# Side-chain choices in a minibinder against an Rrf2 family protein

The site on this Rrf2 family protein, a putative transcriptional regulator from Eggerthellaceae, posed a problem of mixed chemistry. Its mostly helical surface placed aromatic rings and small side chains among arginines, a histidine and an aspartate. A binder had to cover the nonpolar parts while leaving the charged groups with either a partner or access to water.

Target sequence: MELTRRCDYACRILRSAYRHRDRFVSVAEISEEEEIPYAFARTIQHDLVQAGYVRTVRGAHGGLQLAIDLSQVTVLDVLHALQGEVTVSACAADPQSCSKSEGCRFNQLWQVADKMLNTLFDSVTLSDMFESTSSNIPASTIEAADEAVRTSLDELLDGRAPTSCAVTCN

Starting minibinder, 81 residues: GPLEEYMELTKEEMEELLDYLFSKFSKKDKKRFRELIENGKYKEAAELADKYYPGLFDDLSDEEFEEFIRANIKNWIKALQ

This is the structural model for those sequences.
């Protein structure tokens, strides 16, 4: 899985907009505050507008402001909007791309990893991440991720072993 | 100013930004963009970029956008291949 610099910067932009949610905040201010190169912040702003997360106003007092309630937006939602499917391998994302993918134990393991990552990222809202208190990711979120991993591993190890497959599943 | 912010990117950051920018372009539009900048038609290139990123370079004058392209021409051509 590859988390892009775009996704990191997008979260930082949303964090700045969340911190300053009572006003429009300029891209220049966000760039300075969050240590994002200005050029990146401008391109990512366009992506966030297209996704409906922010709205913009032109002019000297312009900038961006949140257009959505971040308690309703998960980390996974942002990843999908900016880079698409979150996956560890091409075989896991598109089984048809690998002629041996059907029944491959490595492909099944990669699918378990995908499920684990997606479950974790979908369990955490941006407002949860941006709250500044000592309260952090809820224990129920951690427990849900643990349960999903255990369930998926149990299914894999249940002896439903497929035919052999290359380690990288080509 | 804005031009200085674009010029402060490292080579690696510039490559990443341009690869991202052109990842949304169709193959036809990437070829057209390359032809435009190779022929010095920078205003037309900016207009083509507006199709994908409306107003992205509005913080630069026409002269500043031209300077941004020319100063980093190798990076732009590489990203457009």
């Amino acid at each position: 899985m590859e988390l892009t610099r775009r996704c990191d910067y997008a979260c930082r932009i949303l964090r700045s907009a969340y911190r300053h949610r009572d006003r429009f905040v300029s891209v220049a201010e966000i760039s300075e505050e969050e240590e994002i190169p200005y050029a990146f912040a401008r391109t990512i702003q366009h992506d966030l507008v297209q996704a409906g997360y922010v709205r913009t106003v032109r002019g000297a007092h312009g900038g961006l402001q949140l257009a959505i309630d971040l308690s309703q937006v998960t980390v996974l939602d942002v990843l999908h909007a900016l880079q698409g499917e979150v996956t560890v391998s091409a075989c896991a994302a598109d089984p048809q791309s690998c002629s041996k993918s059907e029944g491959c134990r490595f492909n099944q393991l990669w699918q378990v990893a995908d499920k684990m990552l997606n479950t974790l990222f979908d369990s955490v809202t941006l407002s949860d991440m941006f709250e500044s208190t000592s309260s952090n990711i809820p224990a129920s979120t951690i427990e849900a991720a643990d349960e999903a991993v255990r369930t998926s591993l149990d299914e894999l190890l249940d002896g439903r072993a497929p035919t052999s497959c290359a380690v990288t599943c080509n | 100013g804005p031009l200085e912010e674009y010029m402060e990117l490292t080579k690696e950051e510039m490559e990443e930004l341009l690869d991202y920018l052109f990842s949304k372009f169709s193959k036809k539009d990437k070829k057209r963009f390359r032809e435009l900048i190779e022929n010095g038609k920078y205003k037309e290139a900016a207009e083509l970029a507006d199709k994908y990123y409306p107003g992205l370079f509005d913080d630069l004058s026409d002269e500043e956008f031209e300077e941004f392209i020319r100063a980093n021409i190798k990076n732009w051509i590489k990203a457009l291949q």

The structures and binding effects described here may be plausible, but all were computed and none was measured. Each variant was made from the current lead, meaning the best design up to that point, and was compared with it. Mutations always refer to the binder.

## 1. L17V

The L17V form of the binder was predicted to grip the target far less tightly. In the starting design, L17 on helix 2 rested against target A39, F40 and T43, whereas the variant could not be placed reliably on the target. Valine is shorter and less suited to a helix, so it may have left this patch underfilled. The starting design remained the lead.

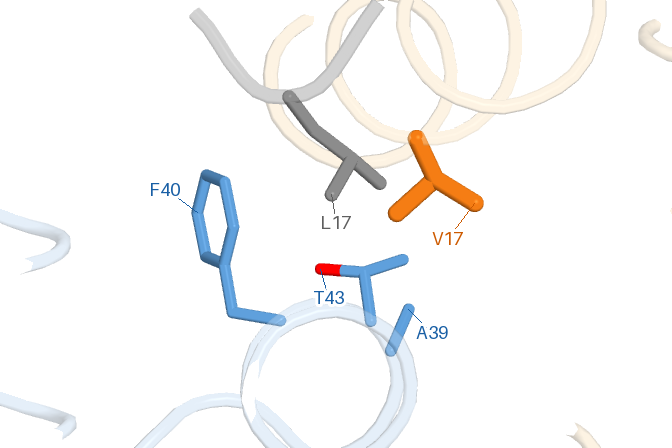
L17V beside target A39, F40 and T43, with the old side chain in gray, the new one in orange and target residues in blue. Dashes in these pictures mark polar contacts in a single prediction; the discussion ignores those that don't recur across predictions.

## 2. K24Q

Relative to the current lead, K24Q was predicted to bind about the same, and it was not kept. Neutral glutamine gave up the salt bridge from helix 2 to target D47. Elsewhere, binder D58 paired with target R58, and binder L9 lost touch with target F40. Either the original bridge contributed little or the new one compensated.

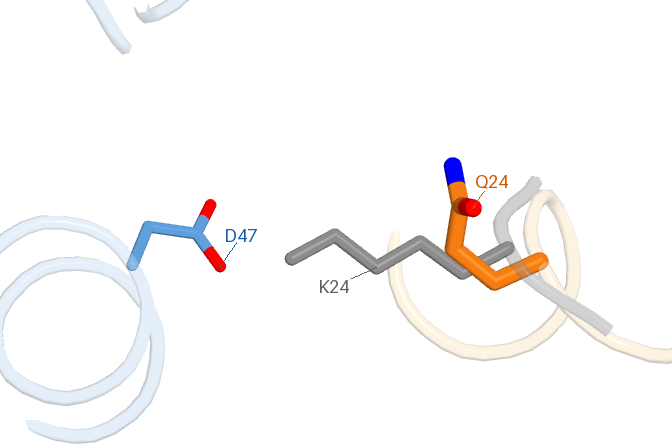
K24Q shown with target D47.

## 3. Y20K

What Y20K did to predicted binding was weaken it. The tyrosine on helix 2 had lain against target R6 and D47 and hydrogen-bonded to D47, while lysine gave no dependable binding arrangement. Although lysine could in principle pair with aspartate, a flexible charged chain apparently could not replace the broad ring and its hydroxyl. Y20 stayed.

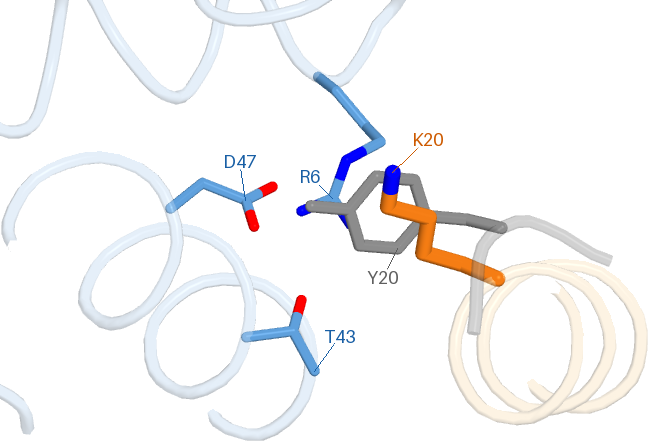
Y20K near target R6, T43 and D47.

## 4. P54E

The P54E form was modelled as gripping the target about as tightly as the lead, which stayed in place. The loop proline had leaned on target H46, and glutamate only grazed it. This suggested that side-chain packing here was worth little.

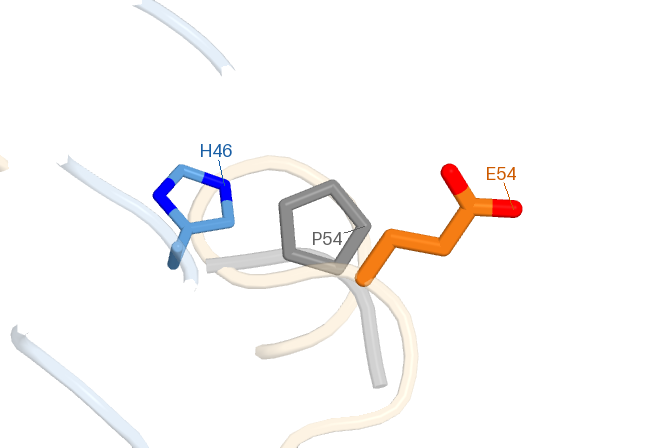
P54E next to target H46.

## 5. D59W

Relative to the current lead, D59W was expected to bind far worse. The loop aspartate had contacted target Y38 and R42, with a hydrogen bond to the tyrosine and a salt bridge to the arginine. Tryptophan left the binder's placement uncertain and was rejected. Loss of the negative charge was a likely cause, perhaps compounded by bulk.

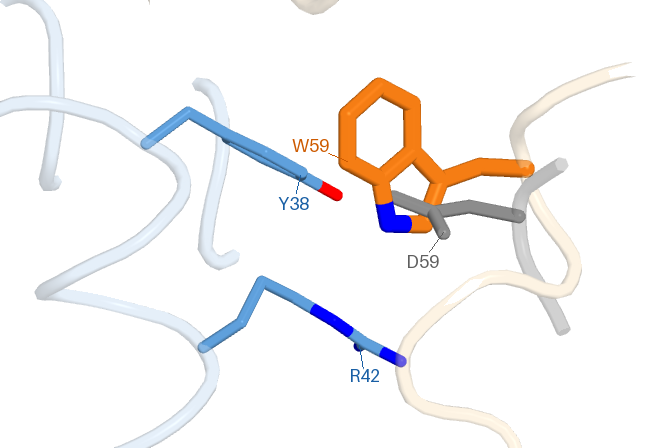
D59W with target Y38 and R42.

## 6. L17T

The computed effect of L17T was to weaken binding greatly, so leucine stayed. Its packing against target A39, F40 and T43 gave way to a complex too uncertain to interpret. Threonine shares valine's short, branched shape, and their similar results pointed to reach or helix fit more than polarity.

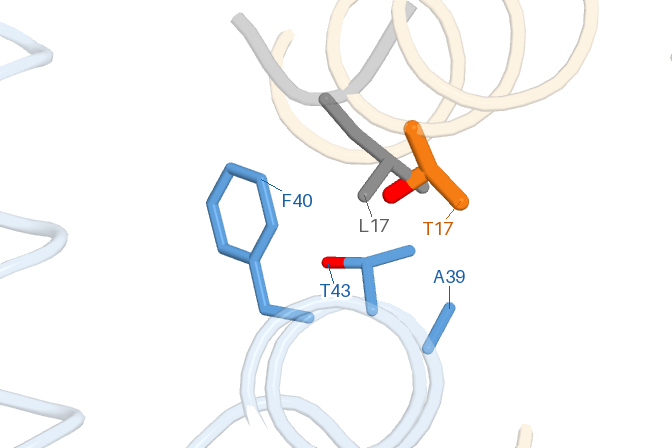
L17T facing target A39, F40 and T43.

## 7. L9D

The L9D form was predicted to hold the target about as tightly as the lead, and was not adopted. In the loop after helix 1, leucine had touched target P37 and F40; aspartate reached only P37, and the binder shifted. Binder L56, F57 and D58 gained contacts with target Q45, R42 and T56, respectively, while binder E5 and Y6 lost packing on target Y38 and A39, and binder E16 lost its salt bridge to target R5. These gains and losses may have cancelled.

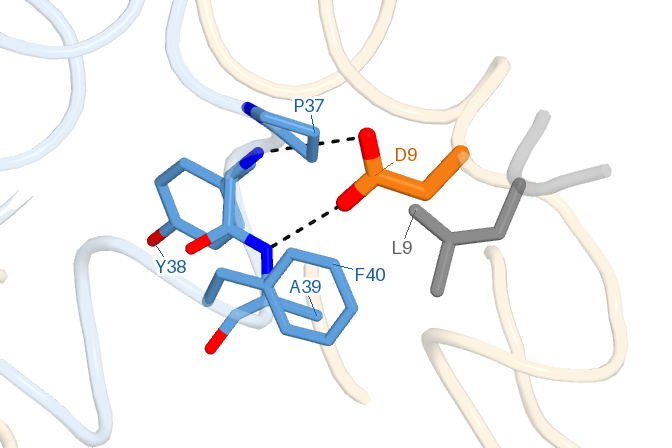
L9D alongside target P37, Y38, A39 and F40.

## 8. P54H

Relative to the current lead, P54H bound about the same in the prediction, so proline stayed. Packing against target H46 was replaced by a backbone hydrogen bond to it, which needs no particular side chain. Binder Y20 also reached target I44, while binder L9 left target F40.

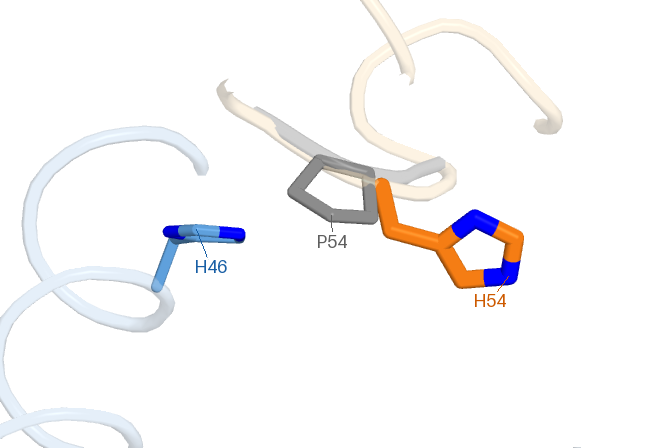
P54H shown with target H46.

## 9. N75L

What N75L did to modelled binding was leave it essentially as it was. Neither asparagine nor leucine at this helix 5 position made lasting contact with the target, so the added nonpolar surface presumably had nothing there to cover. The mutation was set aside.

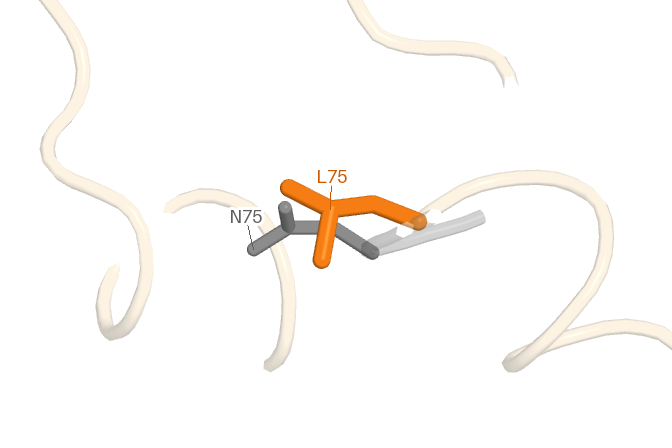
N75L, with no target residue close enough to be drawn.

## 10. L17R

The L17R form was predicted to grip the target far less tightly and was discarded. Where leucine had covered target A39, F40 and T43, arginine yielded no trustworthy complex. Arginine has ample length, but it would probably have brought a charge onto a largely nonpolar patch, near the like charge of target R5.

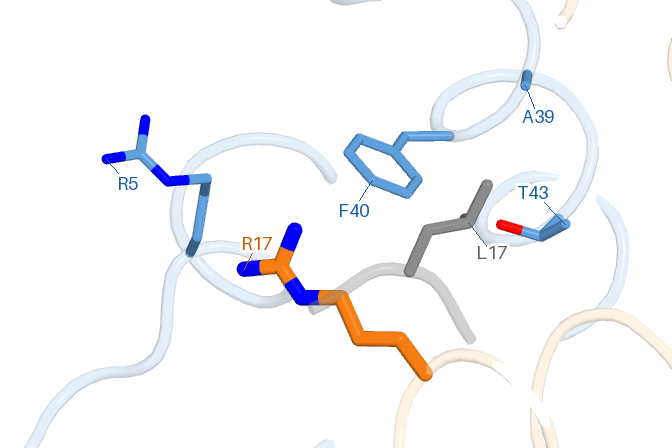
L17R among target R5, A39, F40 and T43.

## 11. E13A

Relative to the current lead, E13A was computed to bind far worse. E13 on helix 2 had rested against target F40, and with alanine the binder had no well-defined position. Glutamate's methylene groups can cover an aromatic ring while its charged tip stays in water. Losing that cover may have mattered, though it hardly explained so large an effect. E13 was retained.

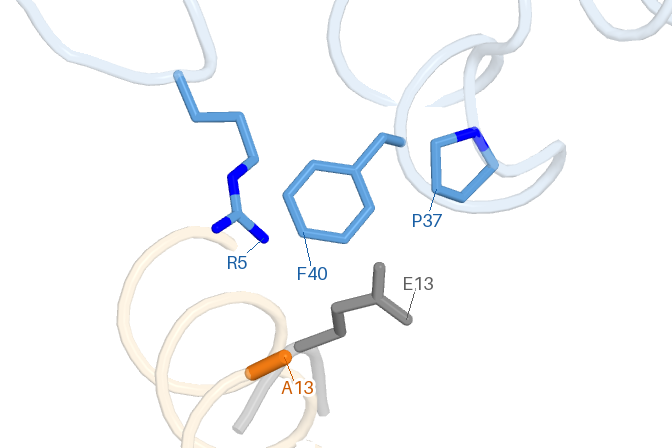
E13A laid onto the earlier design's pose, with target R5, P37 and F40.

## 12. E5L

What E5L did to predicted binding was strengthen it. Both side chains at this helix 1 position lay against target Y38, but leucine probably offered the ring a better nonpolar partner without the cost of partly burying a charge. Binder L9 also gained contact with target A39. The E5L variant became the current lead.

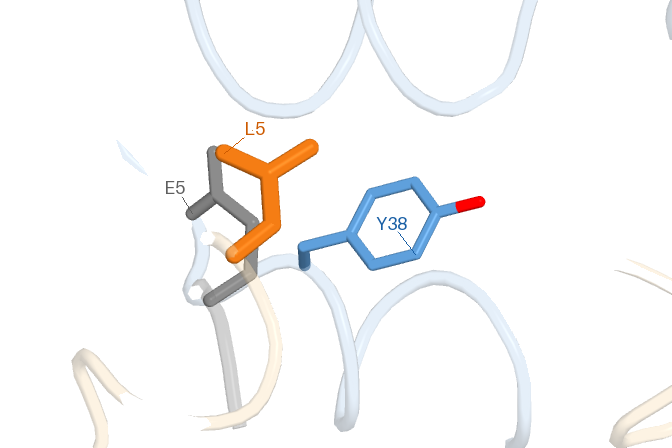
E5L beside target Y38.

## 13. D59I

The D59I form of the new lead was expected to grip the target far less tightly. Isoleucine touched target Y38 but lost both the hydrogen bond to it and the salt bridge with target R42. Binder L56 also lost its backbone hydrogen bond to R42, and binder L9 left target A39, although binder Y20 gained packing against target D47. Together with D59W, this suggested that nonpolar contact could not replace the carboxylate. D59 stayed.

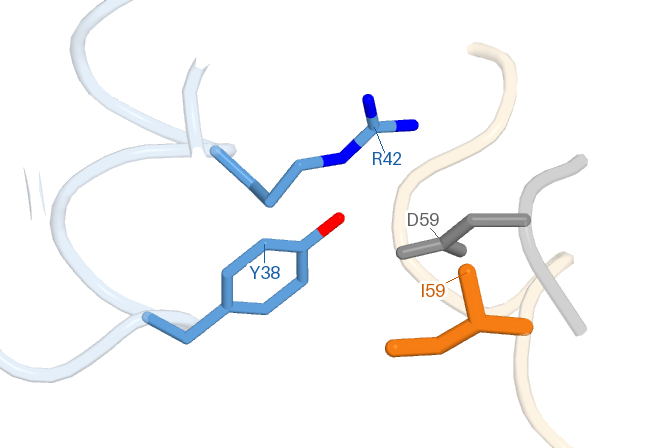
D59I near target Y38 and R42.

## 14. E13Y

Relative to the current lead, E13Y was predicted to bind worse and was not kept. Tyrosine preserved the contact with target F40 and extended to target R5 and P37, so the contacts did not explain the decline. With alanine also disfavored, glutamate may have offered a useful combination of size and negative charge near target R5.

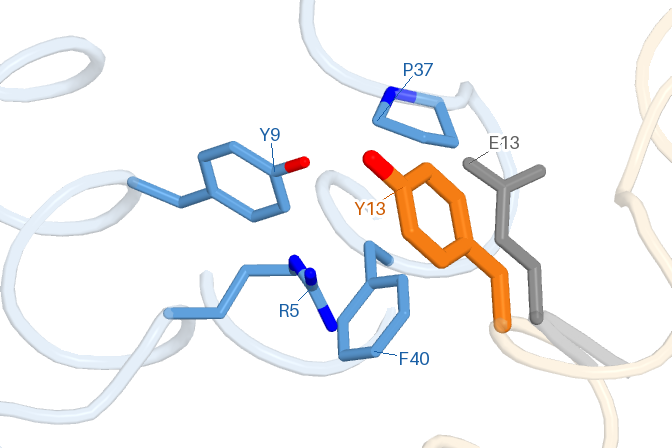
E13Y with target R5, Y9, P37 and F40.

## 15. L17W

The modelled effect of L17W was to strengthen binding. Tryptophan kept leucine's packing against target A39 and F40, and formed hydrogen bonds to the A39 backbone and to target T43. Nearby, binder Y20 gained contact with target F40 and I44. A large, uncharged ring with an NH donor plausibly suited this mostly nonpolar patch and its polar edge, where valine and threonine seemed too short and arginine too polar. L17W joined E5L in the current lead.

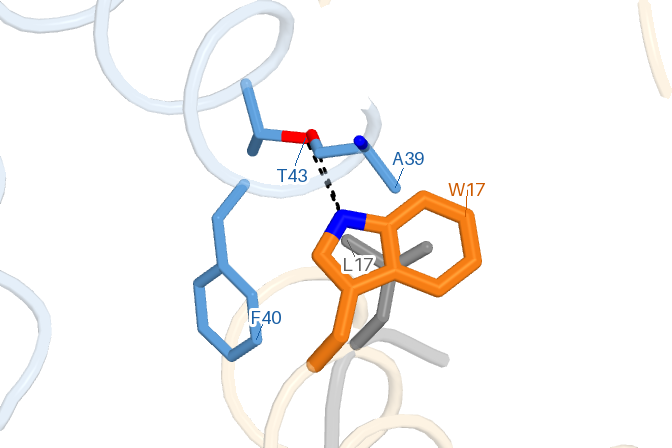
L17W facing target A39, F40 and T43.

## 16. E8A

The E8A form was computed to grip the target about as tightly as the lead, and was not carried forward. Neither residue at this helix 1 position engaged the target consistently, which probably explained why trimming this glutamate was tolerated.

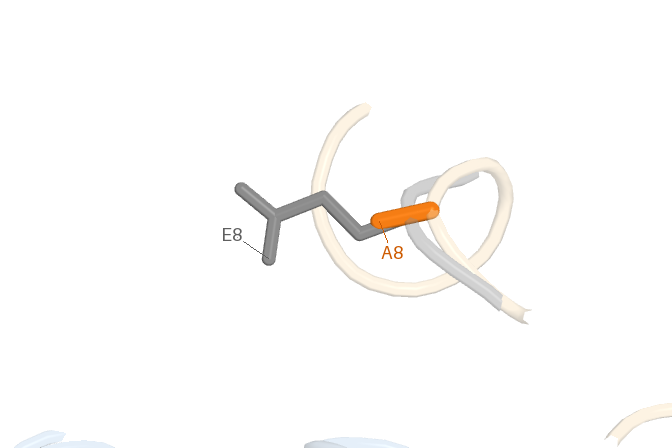
E8A, with no target residue near enough to appear.

## 17. D19E

Relative to the current lead, D19E was expected to bind about the same. The mutation lengthened a helix 2 side chain while preserving its charge, and neither version had a persistent partner on the target. The lead was unchanged.

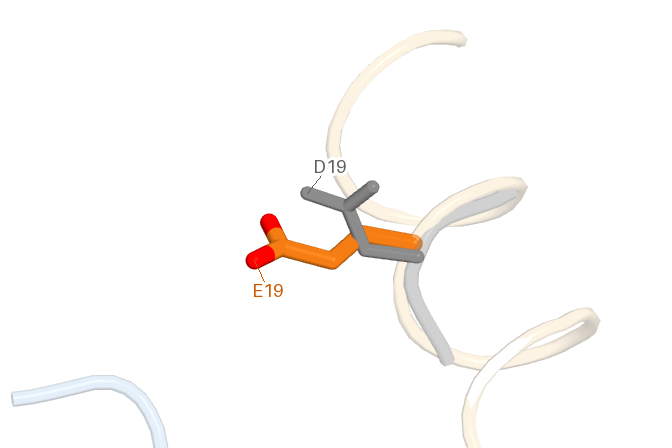
D19E, with no target residue within drawing distance.

## 18. P54S

What P54S did to predicted binding was leave it much as it was. In this lead, P54 already made a backbone hydrogen bond to target H46, and serine preserved it. As with glutamate and histidine, the identity of the side chain seemed to matter little. Proline was retained.

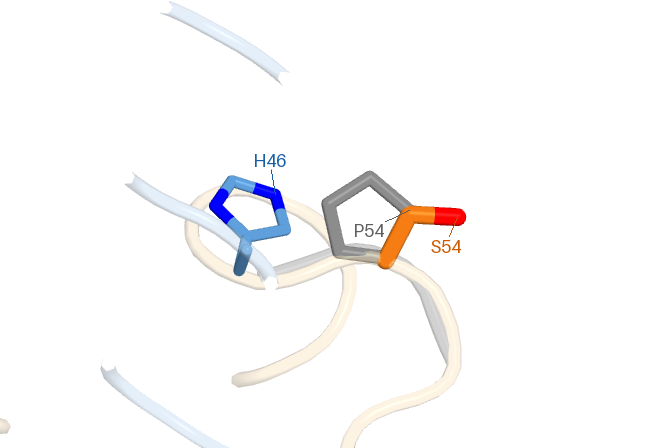
P54S next to target H46.

## The final design

The best design overall was E5L/L17W. It was predicted to bind far better than the start, and its interface was modelled with confidence.

Final sequence: GPLELYMELTKEEMEEWLDYLFSKFSKKDKKRFRELIENGKYKEAAELADKYYPGLFDDLSDEEFEEFIRANIKNWIKALQ

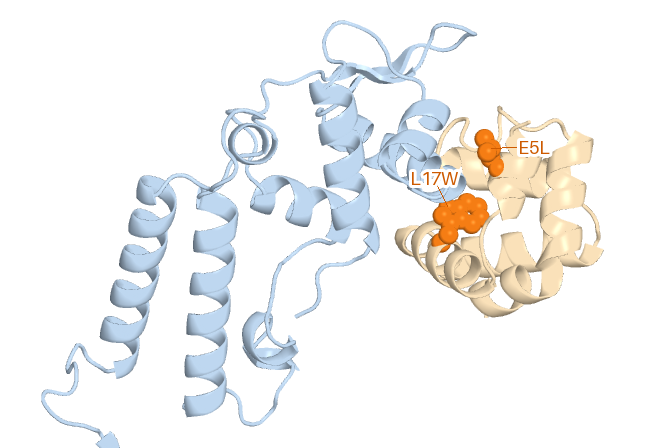
The whole final complex, with the target in pale blue, the binder in pale orange and the E5L/L17W side chains as orange spheres.

## What this target wanted from a binder

The predictions favored nonpolar and aromatic cover over the target's P37 to F40 stretch. Binder L5, Y6 and L9 supplied part of it, with leucine preferred to glutamate against target Y38. Binder position 17 did best with tryptophan, which combined broad packing with hydrogen bonding. At position 20, tyrosine spanned target R6, F40, T43, I44 and D47 and hydrogen-bonded to the aspartate.

Among polar contacts, the predictions most clearly favored aspartate at binder position 59, paired with target R42 and hydrogen-bonded to target Y38. The backbone of binder G55 and L56 held the same arginine. Glutamate was preferred at position 13, although it was not among the final design's steady contacts. The salt bridges from binder E16 and D58 to target R5 and R58 were never tested by mutating those residues.

The changes to avoid, by these predictions, were short branched or positively charged residues at binder position 17, lysine at 20, hydrophobic replacements at 59, and alanine or tyrosine at 13. Binder positions 8, 9, 19, 24, 54 and 75 tolerated the substitutions tried, with no clear gain in expected binding.